The target is a bacterial DUF4332 domain-containing protein.

Target sequence: MGKPITMIESIGPAMKDKLSAAGVTTVESLLEKGASKAGRKAIADASGLDESKILVWVNMADLFRINGVASQFAELLKAAGVDTVKELRNRNAENLHAALVKTQEEKGLTRVVPAASKVADFVEQAKTLEPIVTY

Starting minibinder sequence: EELFEDERFSREERREFRRLIRRNRREVRRAARELRREVRELRREGLSEEEFERERANVIAFYAGQLDREVGQAFEALYYENERYFDRVLRQ

The predicted pose of the binder on its target:
Amino acid sequence: MGKPITMIESIGPAMKDKLSAAGVTTVESLLEKGASKAGRKAIADASGLDESKILVWVNMADLFRINGVASQFAELLKAAGVDTVKELRNRNAENLHAALVKTQEEKGLTRVVPAASKVADFVEQAKTLEPIVTY
Amino acid sequence: EELFEDERFSREERREFRRLIRRNRREVRRAARELRREVRELRREGLSEEEFERERANVIAFYAGQLDREVGQAFEALYYENERYFDRVLRQ
Repeated sequence: MGKPITMIESIGPAMKDKLSAAGVTTVESLLEKGASKAGRKAIADASGLDESKILVWVNMADLFRINGVASQFAELLKAAGVDTVKELRNRNAENLHAALVKTQEEKGLTRVVPAASKVADFVEQAKTLEPIVTY
Repeated sequence: EELFEDERFSREERREFRRLIRRNRREVRRAARELRREVRELRREGLSEEEFERERANVIAFYAGQLDREVGQAFEALYYENERYFDRVLRQ
């Protein structure tokens, strides 16, 4: 089995059913099938969902490849202006940590803000991941 | 059942995950114990199925993230794949 697709916050029961019709039932299958533009179009055609929305979800699935990242932290990253692994890998870890602390104070999206050393680890993981999402 | 299970990982990858788990058994057992305690508390909160799965995923990510990077990846991979198998690996 794999990570459930509903791990992505905006995917509720109706979206889950539509994605299932396209053969997408896990975070892993979303990433595998939606990595390419052609794949995202195929998901869109089979599910009736917008291709741009599918890309947003694929980028979330991509972030989940980072150890320690799930929906809570991915939403915090998004609120702090980091939507993709590509963006994350290019961030200065100290500046990102400060932005995450500020964003958490303003929005309260997570239980805990990861320590500065953990944020640095996330940035380094992003740098070592094989790029798989194309546009 | 086997035809329904995805082969997400090569034989080599599975071997490496088992090795990492066993080498770090004490830390992994601690993480798994704390994770399960929190999940039991989540079950009592009356969450919808979707909310529960989302919060459970956040808990799993948190405790996997407390482990060294490669150990945490192996933890998540095996835990999501087959929790019973994961427990068997921890025993020996």

All structures and effects described here are computed predictions, and none has been measured in an experiment.

What does E76P in the starting binder do to binding? It is predicted to impair it severely. The binder's Glu76, in helix 3, forms a salt bridge with the target's Lys3, but with proline there the binder cannot be placed reliably on the target. Proline removes the charge and probably distorts the helix too. The starting design remains the template, the best design so far and the one that receives each mutation.

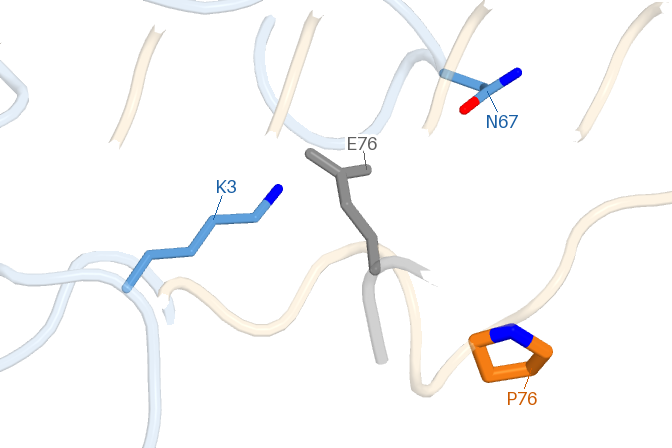
E76P is laid onto the template's pose near target Lys3 and Asn67, with the old side chain gray, the new one orange and target residues blue. The close-ups each come from a single predicted structure, whose polar contacts are dashed; the text follows the consensus of the predictions, so the two can differ.

If D68G were made, would you call the result a stronger or weaker binder? Stronger, by prediction. The binder's Asp68 sits in a loop with no lasting target contact, and glycine only grazes the target's Asn67. So faint a contact explains little, but glycine may let the loop turn more easily between helices 2 and 3. This variant becomes the template.

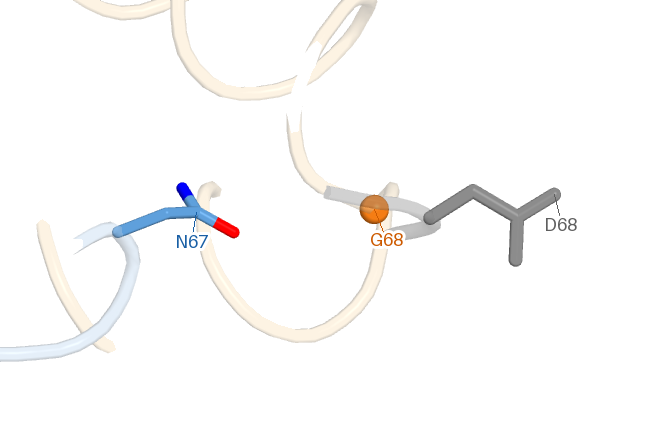
D68G is shown beside target Asn67.

What would you expect A61D to do to the strength of binding, if anything? Probably weaken it greatly, according to the prediction. Ala61, in the binder's helix 2, rests against the target's Gly68 and Ala70, whereas the aspartate variant has no dependable binding position. A spot suited to a methyl group likely has little room for anything larger, especially a charge that needs water. Alanine stays.

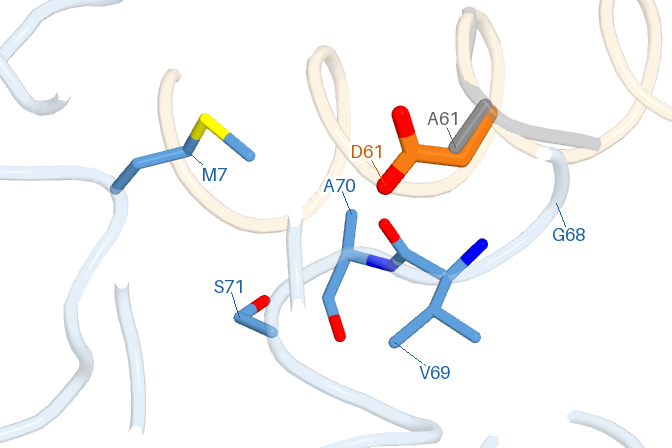
A61D is overlaid on the template's pose near target Gly68, Val69 and Ala70.

How does N58L affect binding? It sharply impairs predicted binding. From helix 2, the binder's Asn58 hydrogen-bonds to the backbone of target Ser71 and Gln72 and to the Ser71 side chain, while lying against Gln72. Leucine is similar in size but its side chain cannot make these bonds, which may be why no convincing complex emerges. The template keeps Asn58.

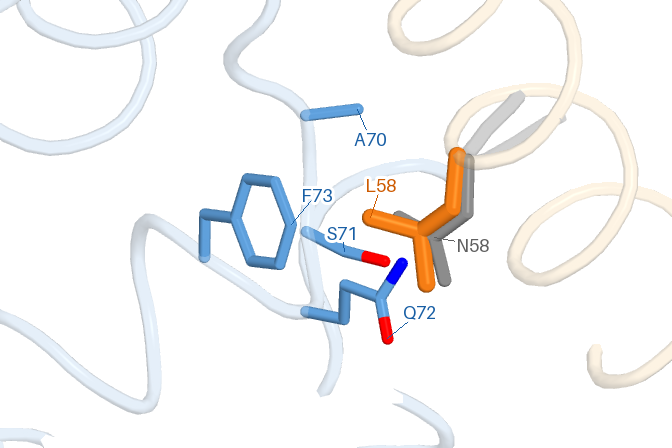
N58L is placed on the template's pose beside target Ser71 and Gln72.

Would A61K make a stronger or weaker binder? A far weaker one is predicted. The close fit of the binder's Ala61 against target Gly68 and Ala70 gives way to an uncertain placement of the whole binder. Since lysine and aspartate carry opposite charges and both fare badly, the likely trouble is added bulk or the burial of any charge. The mutation is dropped.

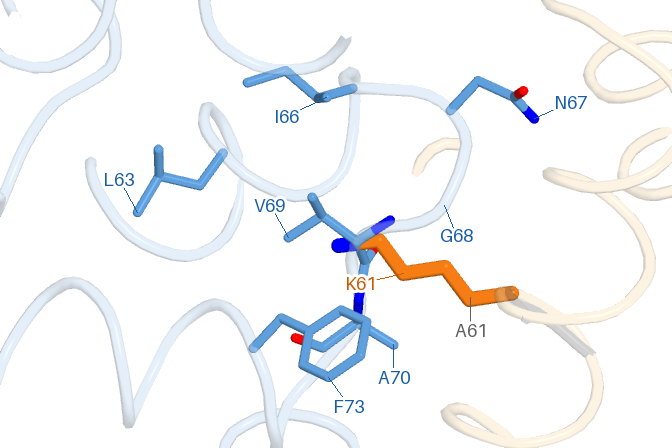
A61K is superimposed on the template's pose among target Asn67, Gly68, Ala70 and Phe73.

What, if anything, should E76D do to binding strength? It is expected to weaken it. The binder's Asp76 still forms the salt bridge with target Lys3, but contacts shift elsewhere: binder Glu50 leaves target Pro13, and binder Arg54 moves its hydrogen bond from the backbone of target Glu9 to that of Thr6. Perhaps the shorter side chain reaches the lysine only by shifting the binder. Glu76 is retained.

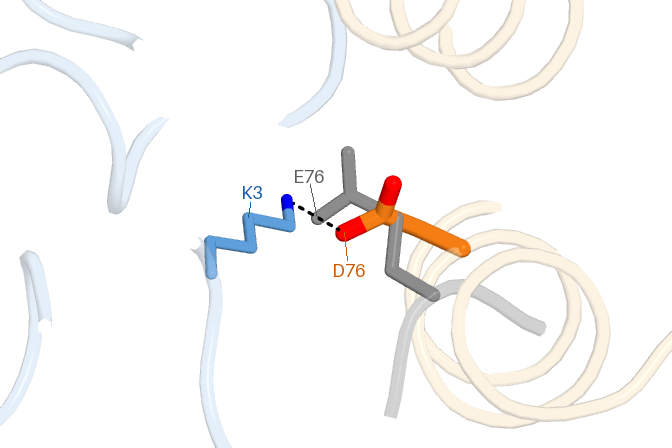
E76D is shown with target Lys3.

What does F86L do to binding? It leaves predicted binding about the same. Neither phenylalanine nor leucine at this position in the binder's helix 4 keeps up any contact with the target, so exchanging one hydrophobic side chain for another plausibly matters little. The template is unchanged.

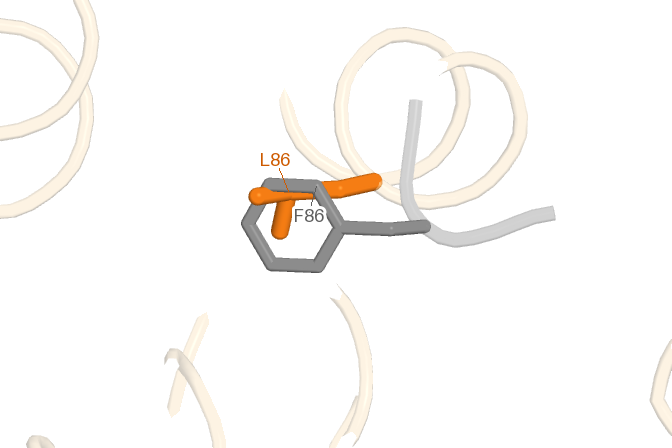
F86L is shown with no target residue near enough to draw.

If E81Y were made, would the binder be stronger or weaker? Weaker, as modelled. The binder's Glu81, in a loop, only brushes the target's Met1, while tyrosine lies against Met1 and Gly2 and hydrogen-bonds to the backbone of Lys3. Among other shifts, however, binder Ala61 loses target Ala70 and binder Arg69 loses target Gln125. Fitting the large ring may cost more across the interface than it gains locally. Tyrosine is not adopted.

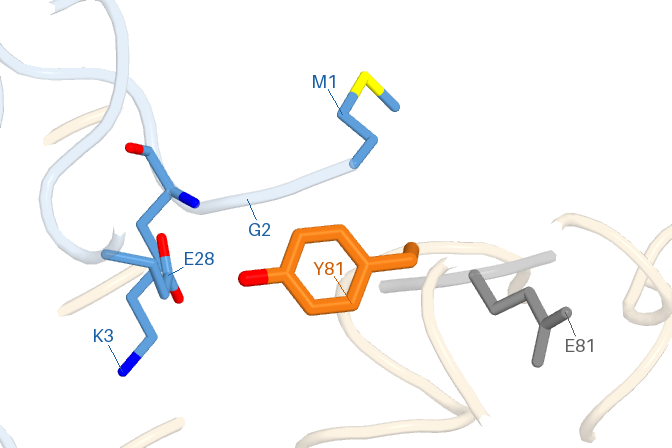
E81Y is shown near target Met1, Gly2 and Lys3, with the old binder laid onto the new pose.

Would you expect E81A to change the strength of binding? Probably not, as the prediction is much the same. Alanine, like glutamate, makes only glancing contact with the target's Met1, suggesting that the negative charge contributes little here. Binder Arg54 loses its hydrogen bond to the backbone of target Glu9 at no evident cost. The template stays as it is.

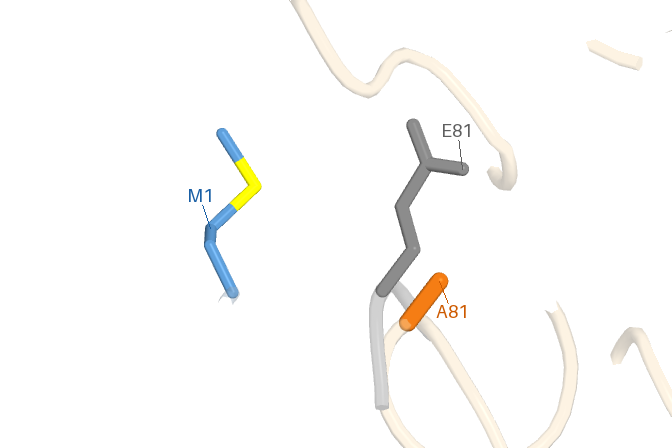
E81A is shown next to target Met1.

What effect does R54L have on binding? It greatly impairs modelled binding. Arg54, in the binder's helix 2, lies along the target's Met7 and Glu9 and hydrogen-bonds to the Glu9 backbone, but with leucine no trustworthy arrangement is found. That particular bond appears dispensable, so the loss probably reflects arginine's overall reach and its positive charge beside an acidic residue. Arginine is kept.

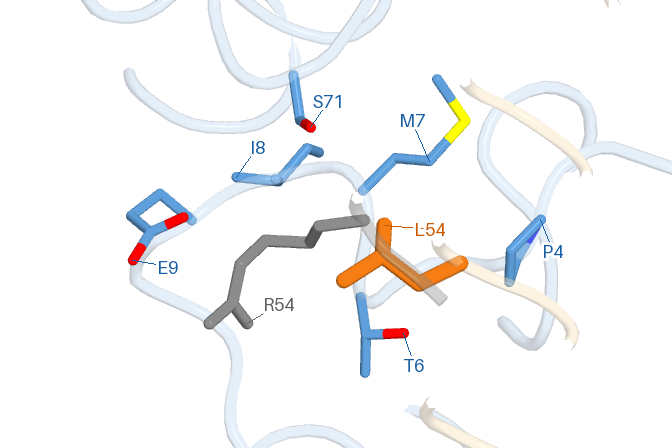
R54L is shown among target Thr6, Met7 and Glu9.

Is the binder stronger or weaker with G65T? Much weaker, by prediction. The backbone of the binder's Gly65, in helix 2, hydrogen-bonds to the target's Lys118, and the threonine variant has no well-defined place on the target. The helix seems to pass so close here that a branched side chain would hold it away. Gly65 remains.

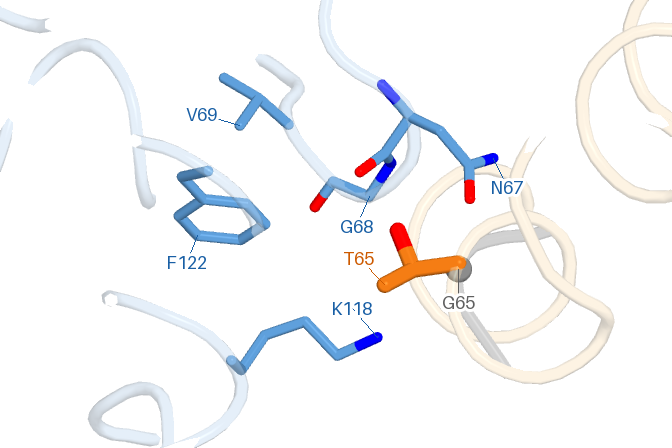
G65T is laid onto the template's pose near target Asn67, Lys118 and Phe122.

What would you expect E81H to do to binding strength, if anything? It is predicted to strengthen it. Histidine settles against the target's Met1, which glutamate hardly reaches. Binder Phe62 also gains contact with target Phe73, and binder Arg54 bonds to the backbone of target Thr6 instead of Glu9. The smaller ring may fit more easily than tyrosine, although the two variants share several contact changes, so the contacts do not fully explain the difference. E81H joins D68G in the template.

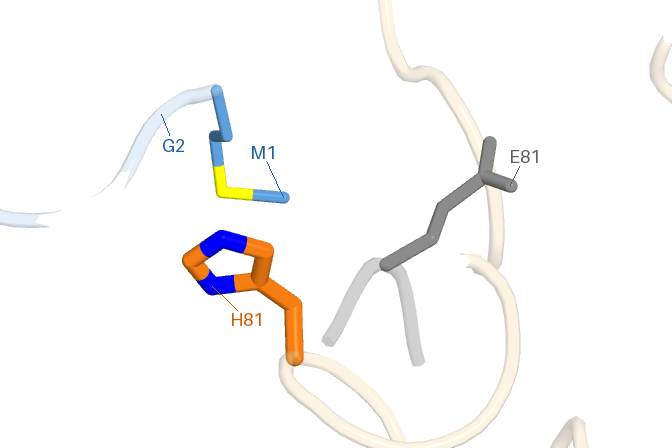
E81H is shown by target Met1 and Gly2, with the old binder laid onto the new pose.

What does N58M do to binding? It impairs computed binding severely. The hydrogen bonds from the binder's Asn58 to target Ser71 and Gln72 are unavailable to methionine, and the binder's position becomes uncertain. Flexible methionine fares badly just as branched leucine does, which points to a need for the polar amide. The mutation is set aside.

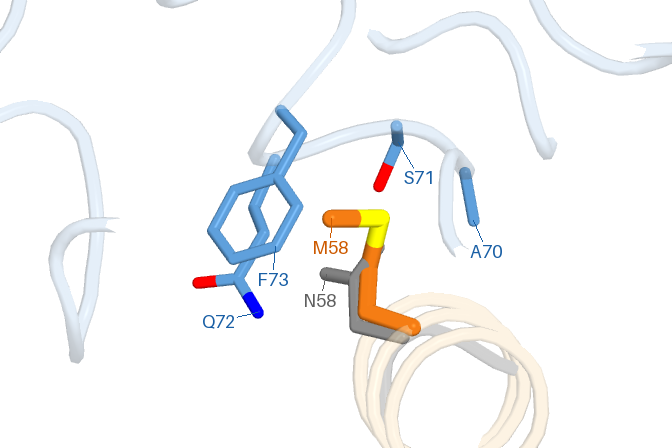
N58M is overlaid on the template's pose beside target Ser71 and Gln72.

Would you call the E55Y variant a stronger or weaker binder? Far weaker, as predicted. In the template, Glu55 of the binder's helix 2 rests against the target's Arg111 and forms a salt bridge with it. Tyrosine yields no reliable complex, presumably because a bulky neutral ring cannot replace that pairing of charges. Glu55 stays.

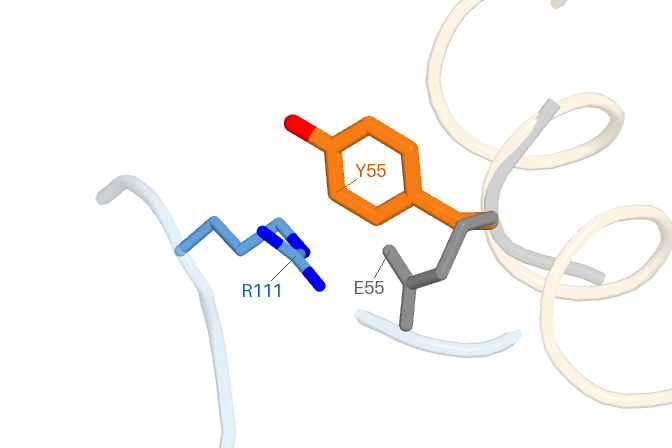
E55Y is placed on the template's pose next to target Arg111.

What do you expect F62L to do to the strength of binding? Probably weaken it a great deal, going by the prediction. The binder's Phe62, in helix 2, sits against the target's Phe73, whereas leucine loses that contact and merely skims target Arg111. Contacts gained elsewhere, such as binder Tyr80 with target Pro4, do not compensate. The ring's size and flat shape seem to matter beyond its hydrophobicity. The template keeps Phe62.

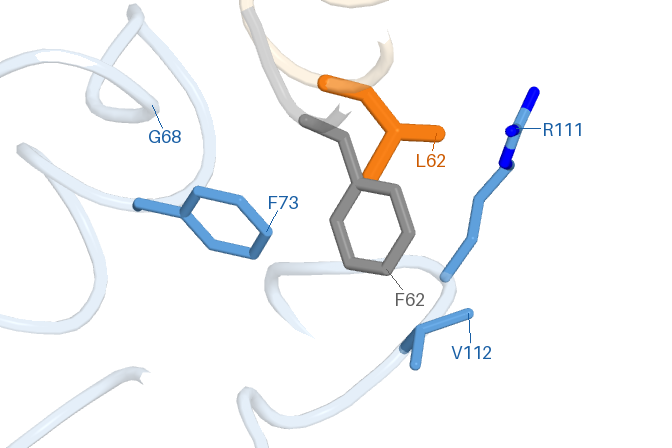
F62L is shown with target Phe73, Arg111 and Val112.

How does A61F affect binding? It is predicted to impair it heavily. The binder's Ala61 nestles against target Gly68 in the current template, and phenylalanine leaves the binder without a credible fit. An uncharged ring now joins the acidic and basic replacements in doing poorly, so lack of space is the simplest explanation for all three. Alanine is retained.

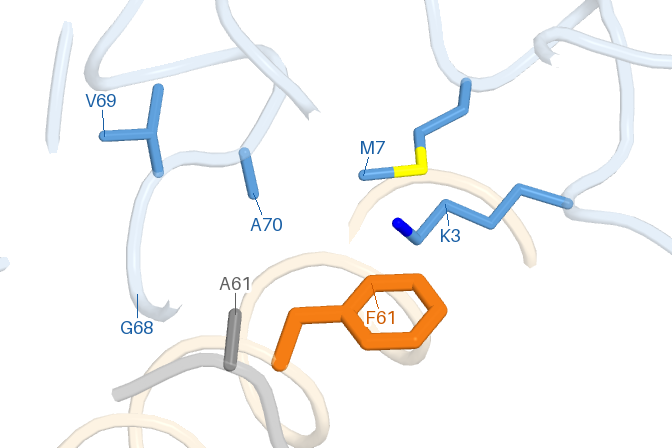
A61F is shown among target Met7, Gly68 and Ala70.

If Q66E were made, would the result bind more strongly or more weakly? More strongly, as modelled. At this position in the binder's helix 2, both glutamine and glutamate only graze the target's Lys118, so no new contact explains the gain. A longer-range attraction between the added negative charge and the lysine is one possibility. Q66E is carried into the template.

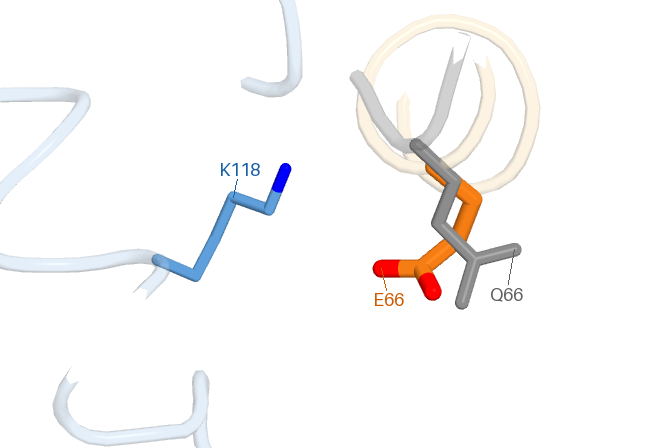
Q66E is shown beside target Lys118.

What, if anything, would you expect from L42Q? Much weaker predicted binding. Leucine and glutamine at this position in the binder's helix 1 both make only marginal contact with the target's Arg111. However, binder Glu55 gives up its contact and salt bridge with Arg111 and hydrogen-bonds to target Gln72 instead. Leucine may therefore act indirectly, supporting the arrangement that keeps the charges paired. Leu42 stays.

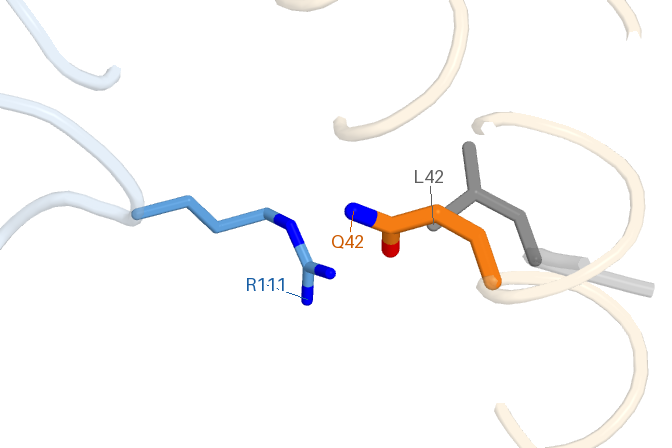
L42Q is shown near target Arg111.

The best design overall carries D68G, E81H and Q66E, and is predicted to bind far better than the starting design.

Final sequence: EELFEDERFSREERREFRRLIRRNRREVRRAARELRREVRELRREGLSEEEFERERANVIAFYAGELGREVGQAFEALYYHNERYFDRVLRQ

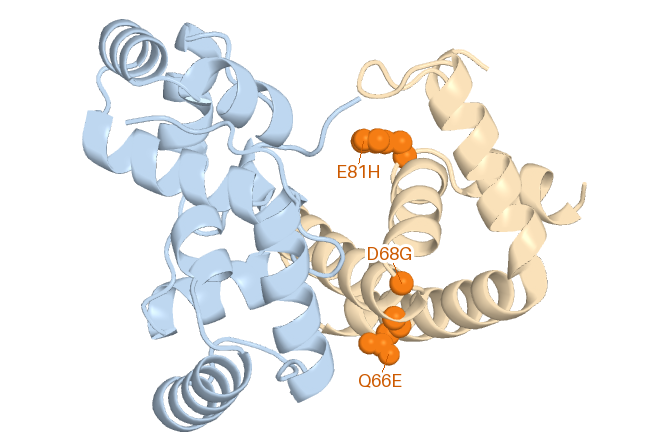
The final complex is shown with the target pale blue, the binder pale orange and the side chains that differ from the start as orange spheres.

For this target, the predictions favor an interface built around the binder's helix 2. It needs a long, positive Arg54 against target Thr6, Met7 and Glu9, an acidic Glu55 paired with target Arg111, the amide of Asn58 bonded to target Ser71 and Gln72, and an aromatic Phe62 against target Phe73 and Val112. Binder Ala61 and Gly65 are best left tiny, apparently so that the helix can lie close.

Around that core, the predictions favor an acidic binder residue 66 near target Lys118, and glycine at binder position 68, whose backbone hydrogen-bonds to target Asn67 in the final design. At the start of the target chain, binder Glu76 pairs with Lys3, while binder His81 rests on Met1 and bonds to the backbone of Met1 and Gly2. The binder's hydrophobic Leu42 is worth keeping despite its slight direct contact.

The changes to avoid in the binder, by these predictions, are added bulk at 61 or 65, hydrophobic replacements at 54, 55 or 58, leucine at 62, glutamine at 42, proline or the shorter aspartate at 76, and tyrosine at 81.